Client: The target is DNA polymerase III subunit chi from a Gammaproteobacteria bacterium: MSEFTVTFLSVPINSDLDLVRLICLLTGELTRGKQNVHILTENQDMSTQIDDTMWVYPDHRFIPHSVANHSIPNCLVTISSNCKTIPKTDVLINLTSKILDERNSVASIYEIATREHIQLTAAREKFRAYQQQKIPIHHRHVDDWETSTLIQ

The starting minibinder is: DLYEEAKDIYEEAAEILNKRGNPERAEEILEEIKRELKEFMARGGTKKELRKLKREIFKRVKEELSQ

Predicted complex (target, then binder):
Amino acid sequence: MSEFTVTFLSVPINSDLDLVRLICLLTGELTRGKQNVHILTENQDMSTQIDDTMWVYPDHRFIPHSVANHSIPNCLVTISSNCKTIPKTDVLINLTSKILDERNSVASIYEIATREHIQLTAAREKFRAYQQQKIPIHHRHVDDWETSTLIQ
Amino acid sequence: DLYEEAKDIYEEAAEILNKRGNPERAEEILEEIKRELKEFMARGGTKKELRKLKREIFKRVKEELSQ
Repeated sequence: MSEFTVTFLSVPINSDLDLVRLICLLTGELTRGKQNVHILTENQDMSTQIDDTMWVYPDHRFIPHSVANHSIPNCLVTISSNCKTIPKTDVLINLTSKILDERNSVASIYEIATREHIQLTAAREKFRAYQQQKIPIHHRHVDDWETSTLIQ
Repeated sequence: DLYEEAKDIYEEAAEILNKRGNPERAEEILEEIKRELKEFMARGGTKKELRKLKREIFKRVKEELSQ
């Protein structure tokens, strides 16, 4: 019997560049267990920024991934900005401002809380929305996010 | 699994070059290796092709460490 889980990952990040780097690091950790990962972004610009960065960062990992405009077969990682066509996914990383309405295809969700004002506000609203639906939330706080294990 | 093999090739090369190589040269070589592996995956290459690419990659790593 599998249990749906939500994890809020709190990090002291104020910039989009650092957020993108965090997502690359988190994805690298998640795929070491042969889990597939879907990264859901707010818009195409965010998807492109993650796509470009994930090919080169981090230095110690190679994270093959597929996006609609540059599809690569057999990748564990996919990136999209379309919340209505989420593939069957072990872990979804939600970079949008709202919780996912339809979760049937997703086993686990990571929500990211940064110190950037807009992102922090969205994270608080998402946290409240999960609570209203009585969905259990796991918390993890990581200060040294570039060098620390991000997954519990 | 070709996905896991490509990841393993890169991570092994990176470990060797970052541990024993010149940092600037290591960065350049690793960027080339990532590009080659990305192109391999994008074209849907075979296991035979990946084994050949692995040999070429590690030949290049060995040559760099010998200089």

Consultant: All structures here are computed, and every outcome comes from comparing predicted interfaces, with nothing measured.

Client: The first step makes L37->I, K38->V and M41->L in the binder's second helix. What do the original residues touch?

Consultant: L37 rests on target F62, K38 on target W55, and M41 on target F62 and P64. The variant ranks far lower, with no reliable binding pose. Three neighboring contacts change together, so no single replacement can be blamed.

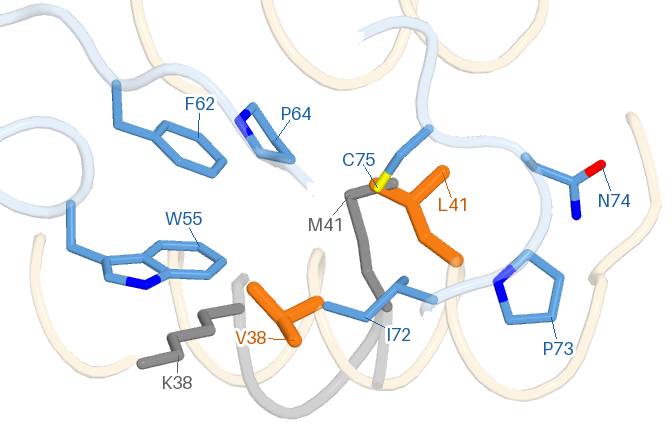
M41->L and K38->V near target W55, F62 and P64, with old side chains gray, new ones orange and target residues blue. In every panel, a dashed line is a polar contact in that particular model; the text counts only contacts that most of the models share.

Client: What about A6->E and A14->N in the first helix?

Consultant: A6 sits against target F62, while A14 grazes target D59. The pair scores far below the start, and its placement is uncertain. A charge pressed against an aromatic face may be costly.

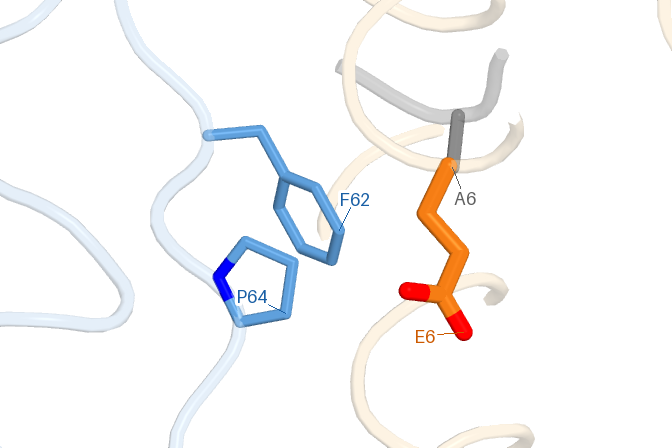
A6->E beside target F62 and P64.

Client: Next come L37->N, K38->P and M41->F.

Consultant: These positions cover target F62, W55 and P64. The result is a much poorer predicted binder, without a dependable pose. Proline probably disrupts the helix, and asparagine offers little nonpolar surface.

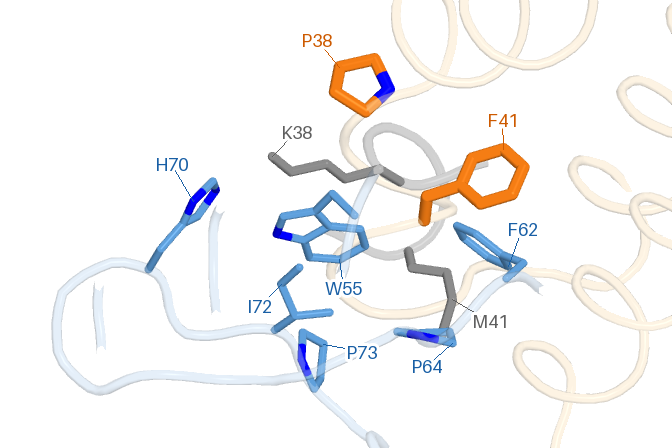
M41->F and K38->P overlaid on the starting pose, near target W55, F62 and P64.

Client: And E4->T, A6->G and A14->L?

Consultant: E4 brushes target K34, and the alanines meet target F62 and D59. This ranks far worse, with no settled pose. Glycine removes a packing methyl and may loosen the helix.

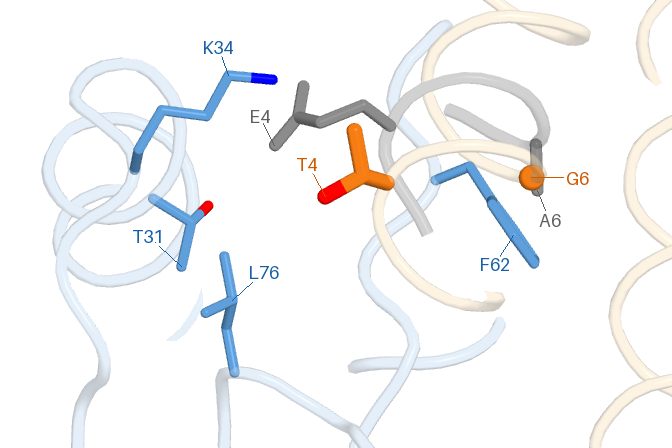
E4->T and A6->G near target K34 and F62.

Client: How do K34->W and K38->I fare?

Consultant: Binder K34 hydrogen-bonds to the backbone of target V56, P58 and R61 and lies across target F62; K38 leans on target W55. The pair is predicted to destabilize the complex severely, leaving no credible pose. Tryptophan presumably cannot imitate a lysine tip nested among backbone carbonyls.

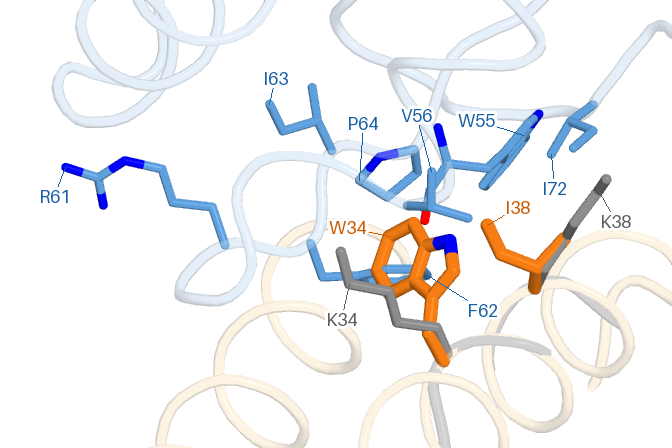
K34->W and K38->I overlaid on the starting pose, near target W55, V56, R61 and F62.

Client: What happens with K7->E and A14->G?

Consultant: K7 donates a hydrogen bond to the backbone of target T31, and A14 skims target D59. The variant scores far below the start and has no trustworthy placement. Charge reversal or a helix weakened by glycine could be responsible.

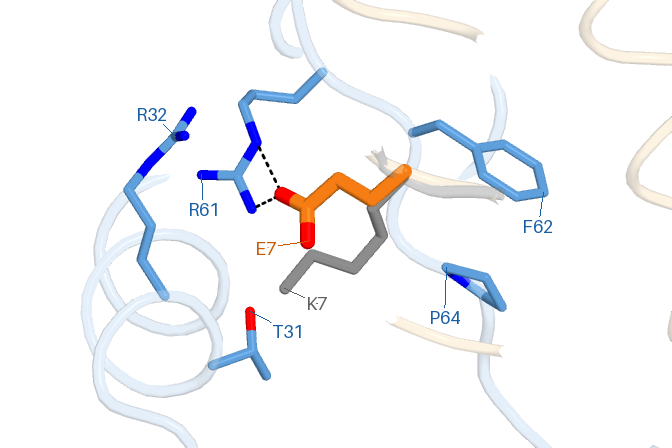
K7->E near target T31, R32 and R61.

Client: Then E4->Q, E11->D and L37->I?

Consultant: E4 lightly touches target K34, E11 forms a salt bridge with target R61, and L37 meets target F62. Together they rank much lower, with the pose unresolved. Isoleucine, branching near the backbone, may fit the ring poorly, though that is untested alone.

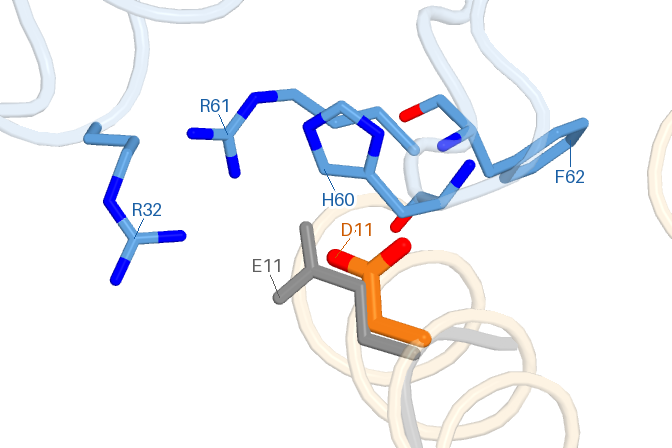
E11->D overlaid on the starting pose, near target R32 and R61.

Client: What about L37->F with A42->R?

Consultant: L37 contacts target F62, and A42 contacts target I72. This is a better predicted binder and becomes the current lead. F37 keeps the F62 contact, perhaps benefiting from ring-to-ring packing, while R42 only grazes target W55 and I72. Binder Y3, K34 and M41 gain contacts with target I72, V56 and W55, respectively. However, Y3 loses target L76 and its hydrogen bond to target P64, and binder A6 leaves F62.

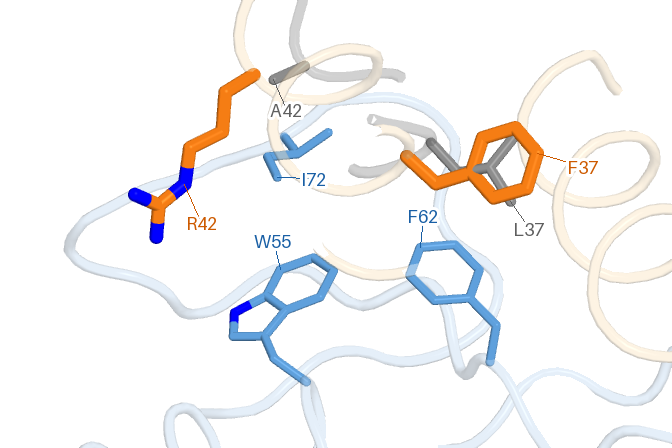
A42->R and L37->F with target W55, F62 and I72.

Client: On that design, what do Y10->F and E27->R do?

Consultant: Y10 hydrogen-bonds to the backbone of target D59 and lies along target H60, R61 and F62; E27 has no lasting contact. The pair ranks far below the current lead. F10 retains the packing but lacks the hydrogen bond, R27 brushes target D59, and binder K34 and M41 lose some contacts. The missing hydroxyl is the likelier cause.

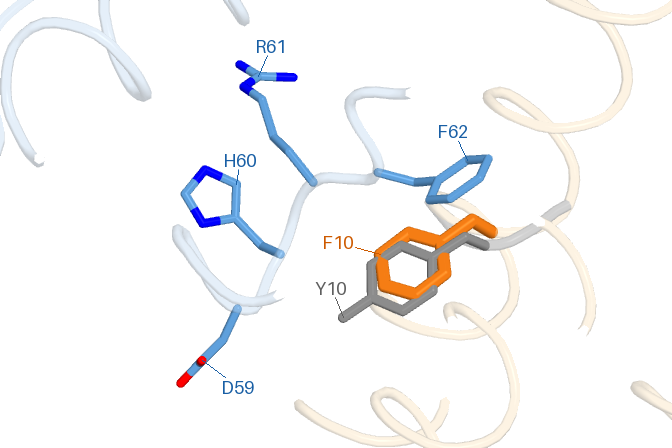
Y10->F beside target D59, H60, R61 and F62.

Client: And E11->D with K38->A?

Consultant: E11 pairs with target R61, and K38 covers target W55. The complex is predicted to be greatly destabilized, with no reliable pose. Alanine probably leaves the tryptophan uncovered, since lysine's long hydrocarbon stem can serve as packing surface.

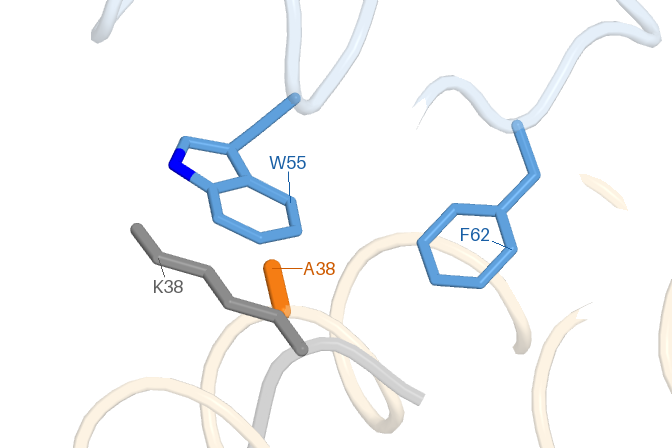
K38->A near target W55 and F62.

Client: Suppose Y10->F, E27->R and K38->A come together.

Consultant: Y10 holds the target's D59 to F62 loop, E27 is free, and K38 meets target W55. This ranks far worse, and no convincing pose emerges. Step nine's pair still had one, which suggests that trimming K38 does further damage.

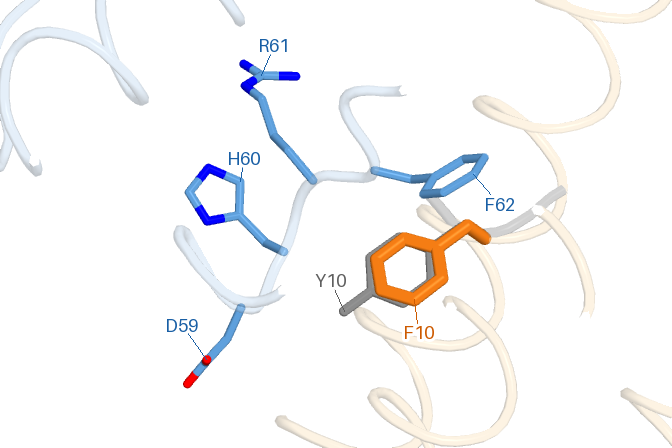
Y10->F near target D59, R61 and F62.

Client: What of E27->R, I29->V and, in the third helix, E64->V?

Consultant: None of these positions touches the target steadily. The variant scores below the current lead. The new residues stay clear too, yet binder Y3, Y10 and M41 lose target I72, H60 and W55, respectively. Direct contacts don't explain this.

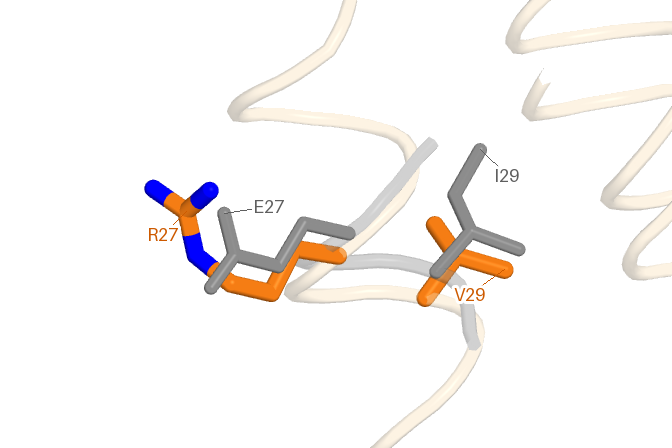
E27->R and I29->V, with no target residue close enough to draw.

Client: Next, K38->S and M41->H?

Consultant: K38 lies on target W55, and M41 spans target W55, F62, P64 and I72. The outcome is a far poorer predicted binder with an uncertain pose. Polar side chains likely suit this nonpolar patch badly.

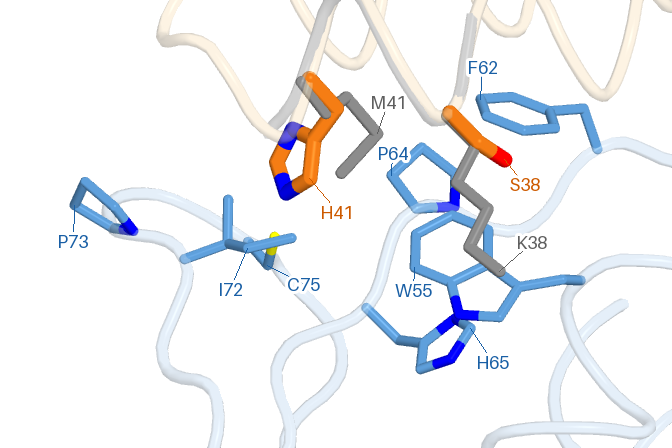
M41->H and K38->S overlaid on the current lead's pose, near target W55, F62, P64 and I72.

Client: How about E11->M and L30->F?

Consultant: E11 makes the salt bridge to target R61, while L30 just reaches target D59. The pair ranks much lower and cannot be placed reliably. Losing the acid is a plausible cause, as is crowding by phenylalanine.

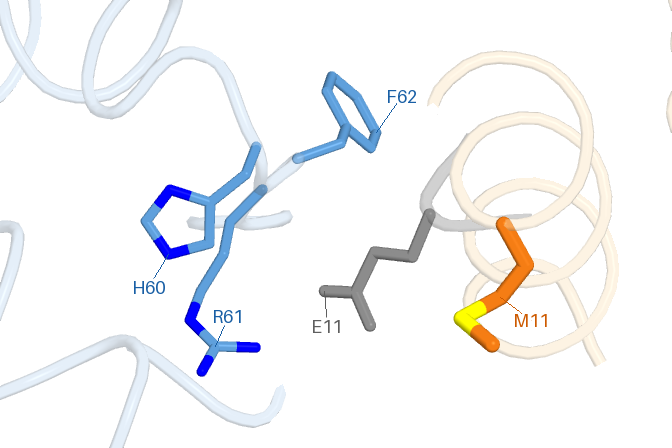
E11->M overlaid on the current lead's pose, near target H60 and R61.

Client: And Y3->I, E27->R and M41->L?

Consultant: Y3 contacts target P64, I72 and C75, E27 nothing steadily, and M41 the patch around target F62. This ranks higher and becomes the current lead. I3 sits on target P64, N74 and C75, L41 keeps only target F62 and P64, and R27 remains unengaged. The aliphatic pair may fit more snugly around P64. Leucine at 41 is evidently tolerated here, despite step one.

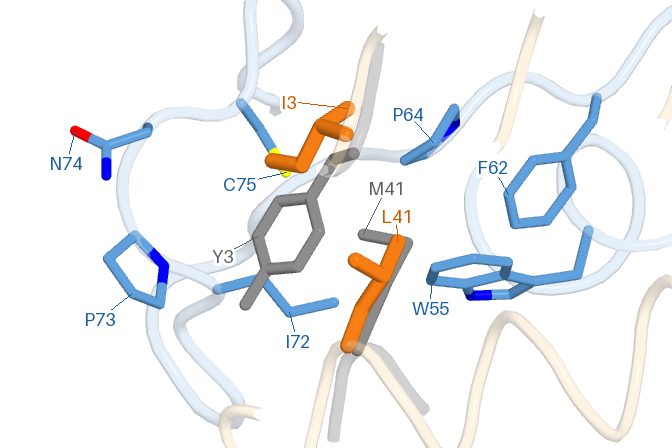
Y3->I and M41->L near target F62, P64, N74 and C75.

Client: What follows from E4->D and F37->R?

Consultant: E4 grazes target L76, and F37 rests against target F62. The variant scores far below the current lead, without a dependable pose. Arginine probably brings an unwelcome charge into a nonpolar contact.

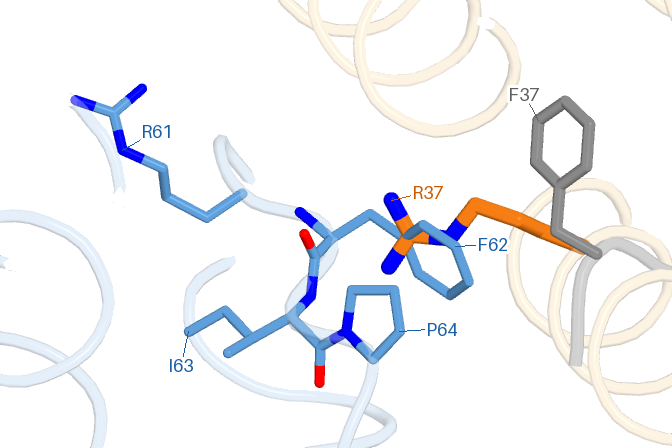
F37->R overlaid on the current lead's pose, near target R61, F62 and P64.

Client: Now K7->M, E11->D and E31->Q?

Consultant: At this point K7 lies on target P64, E11 bridges to target R32 and R61, and E31 has no steady partner. The trio is predicted to stabilize the complex greatly and becomes the current lead. M7 covers target P64 and L76, D11 keeps both salt bridges, and Q31 hydrogen-bonds to target D59 and the backbone of target V56. Binder D8 now pairs with target K34, and binder R27 with target D59. Removing an acid near D59 and adding nonpolar cover may both help, but the credit cannot be divided.

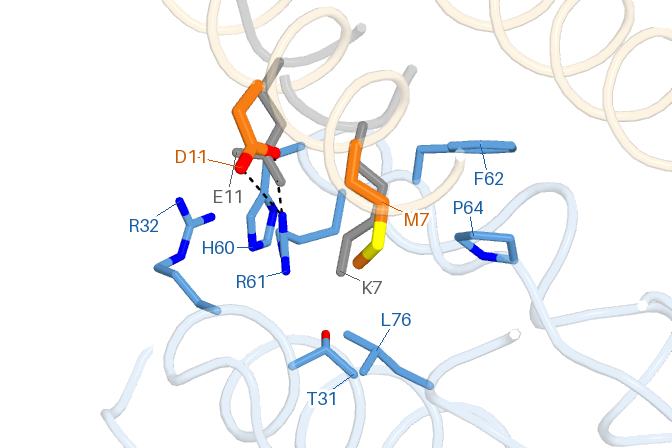
K7->M and E11->D near target R32, R61, P64 and L76.

Client: What about E4->Q and N18->H?

Consultant: E4 skims target K34 and L76, and N18 skims target H60. The variant ranks about level, so the current lead stays. Q4 settles against target K34 and H18 against target D59 and H60, but binder D8 loses its salt bridge. These changes may cancel out.

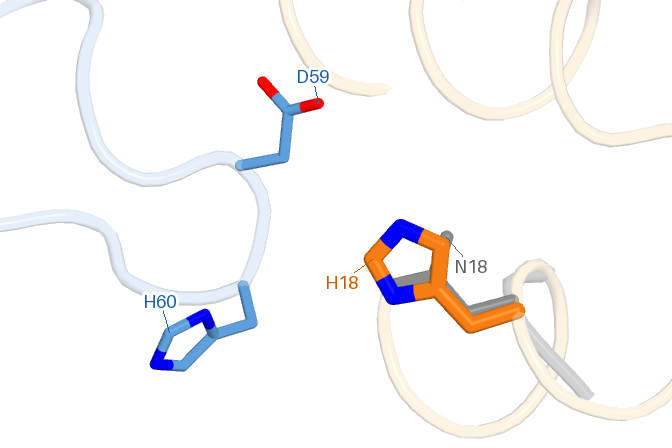
N18->H beside target D59 and H60.

Client: And D11->N with K34->L?

Consultant: D11 pairs with target R32 and R61, while binder K34 bonds to the backbone of target V56, P58 and R61. This ranks far worse, with no credible pose. Both charges disappear, likely taking two polar anchors with them.

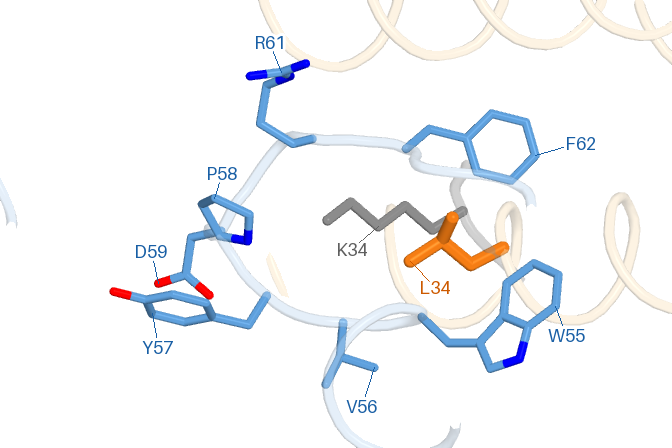
K34->L near target V56, P58, R61 and F62.

Client: Which design comes out best, and what does this target want?

Consultant: The design from step seventeen ranks far above the start, with a confidently predicted interface. It carries Y3->I, K7->M, E11->D, E27->R, E31->Q, L37->F, M41->L and A42->R: DLIEEAMDIYDEAAEILNKRGNPERAREILQEIKREFKEFLRRGGTKKELRKLKREIFKRVKEELSQ

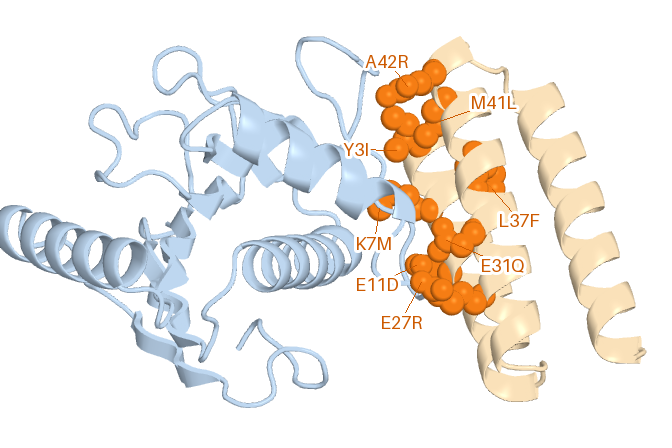
The final complex, with the target pale blue, the binder pale orange and side chains differing from the start as orange spheres.

Consultant: The predictions favor nonpolar cover over target F62 and P64, here from binder F37 and L41, extended by I3 and M7 toward target C75 and L76. Binder K38 lies on target W55, and R42 on target H70 and I72. Every variant replacing K38 ranks far lower, though it never changes alone.

They also favor precise polar partners for the target's V56 to R61 stretch: lysine at binder 34 and tyrosine at 10 for its backbone, and an acid at 11 for target R32 and R61. Binder Q31 and R27 suit the acidic target D59, and binder D8 complements target K34.

They disfavor polar or charged residues at binder 37 and 41, loss of the hydroxyl at 10 or the charges at 11 and 34, and glycine or proline within the contact helices. Since replacements always come in groups, each preference remains an inference.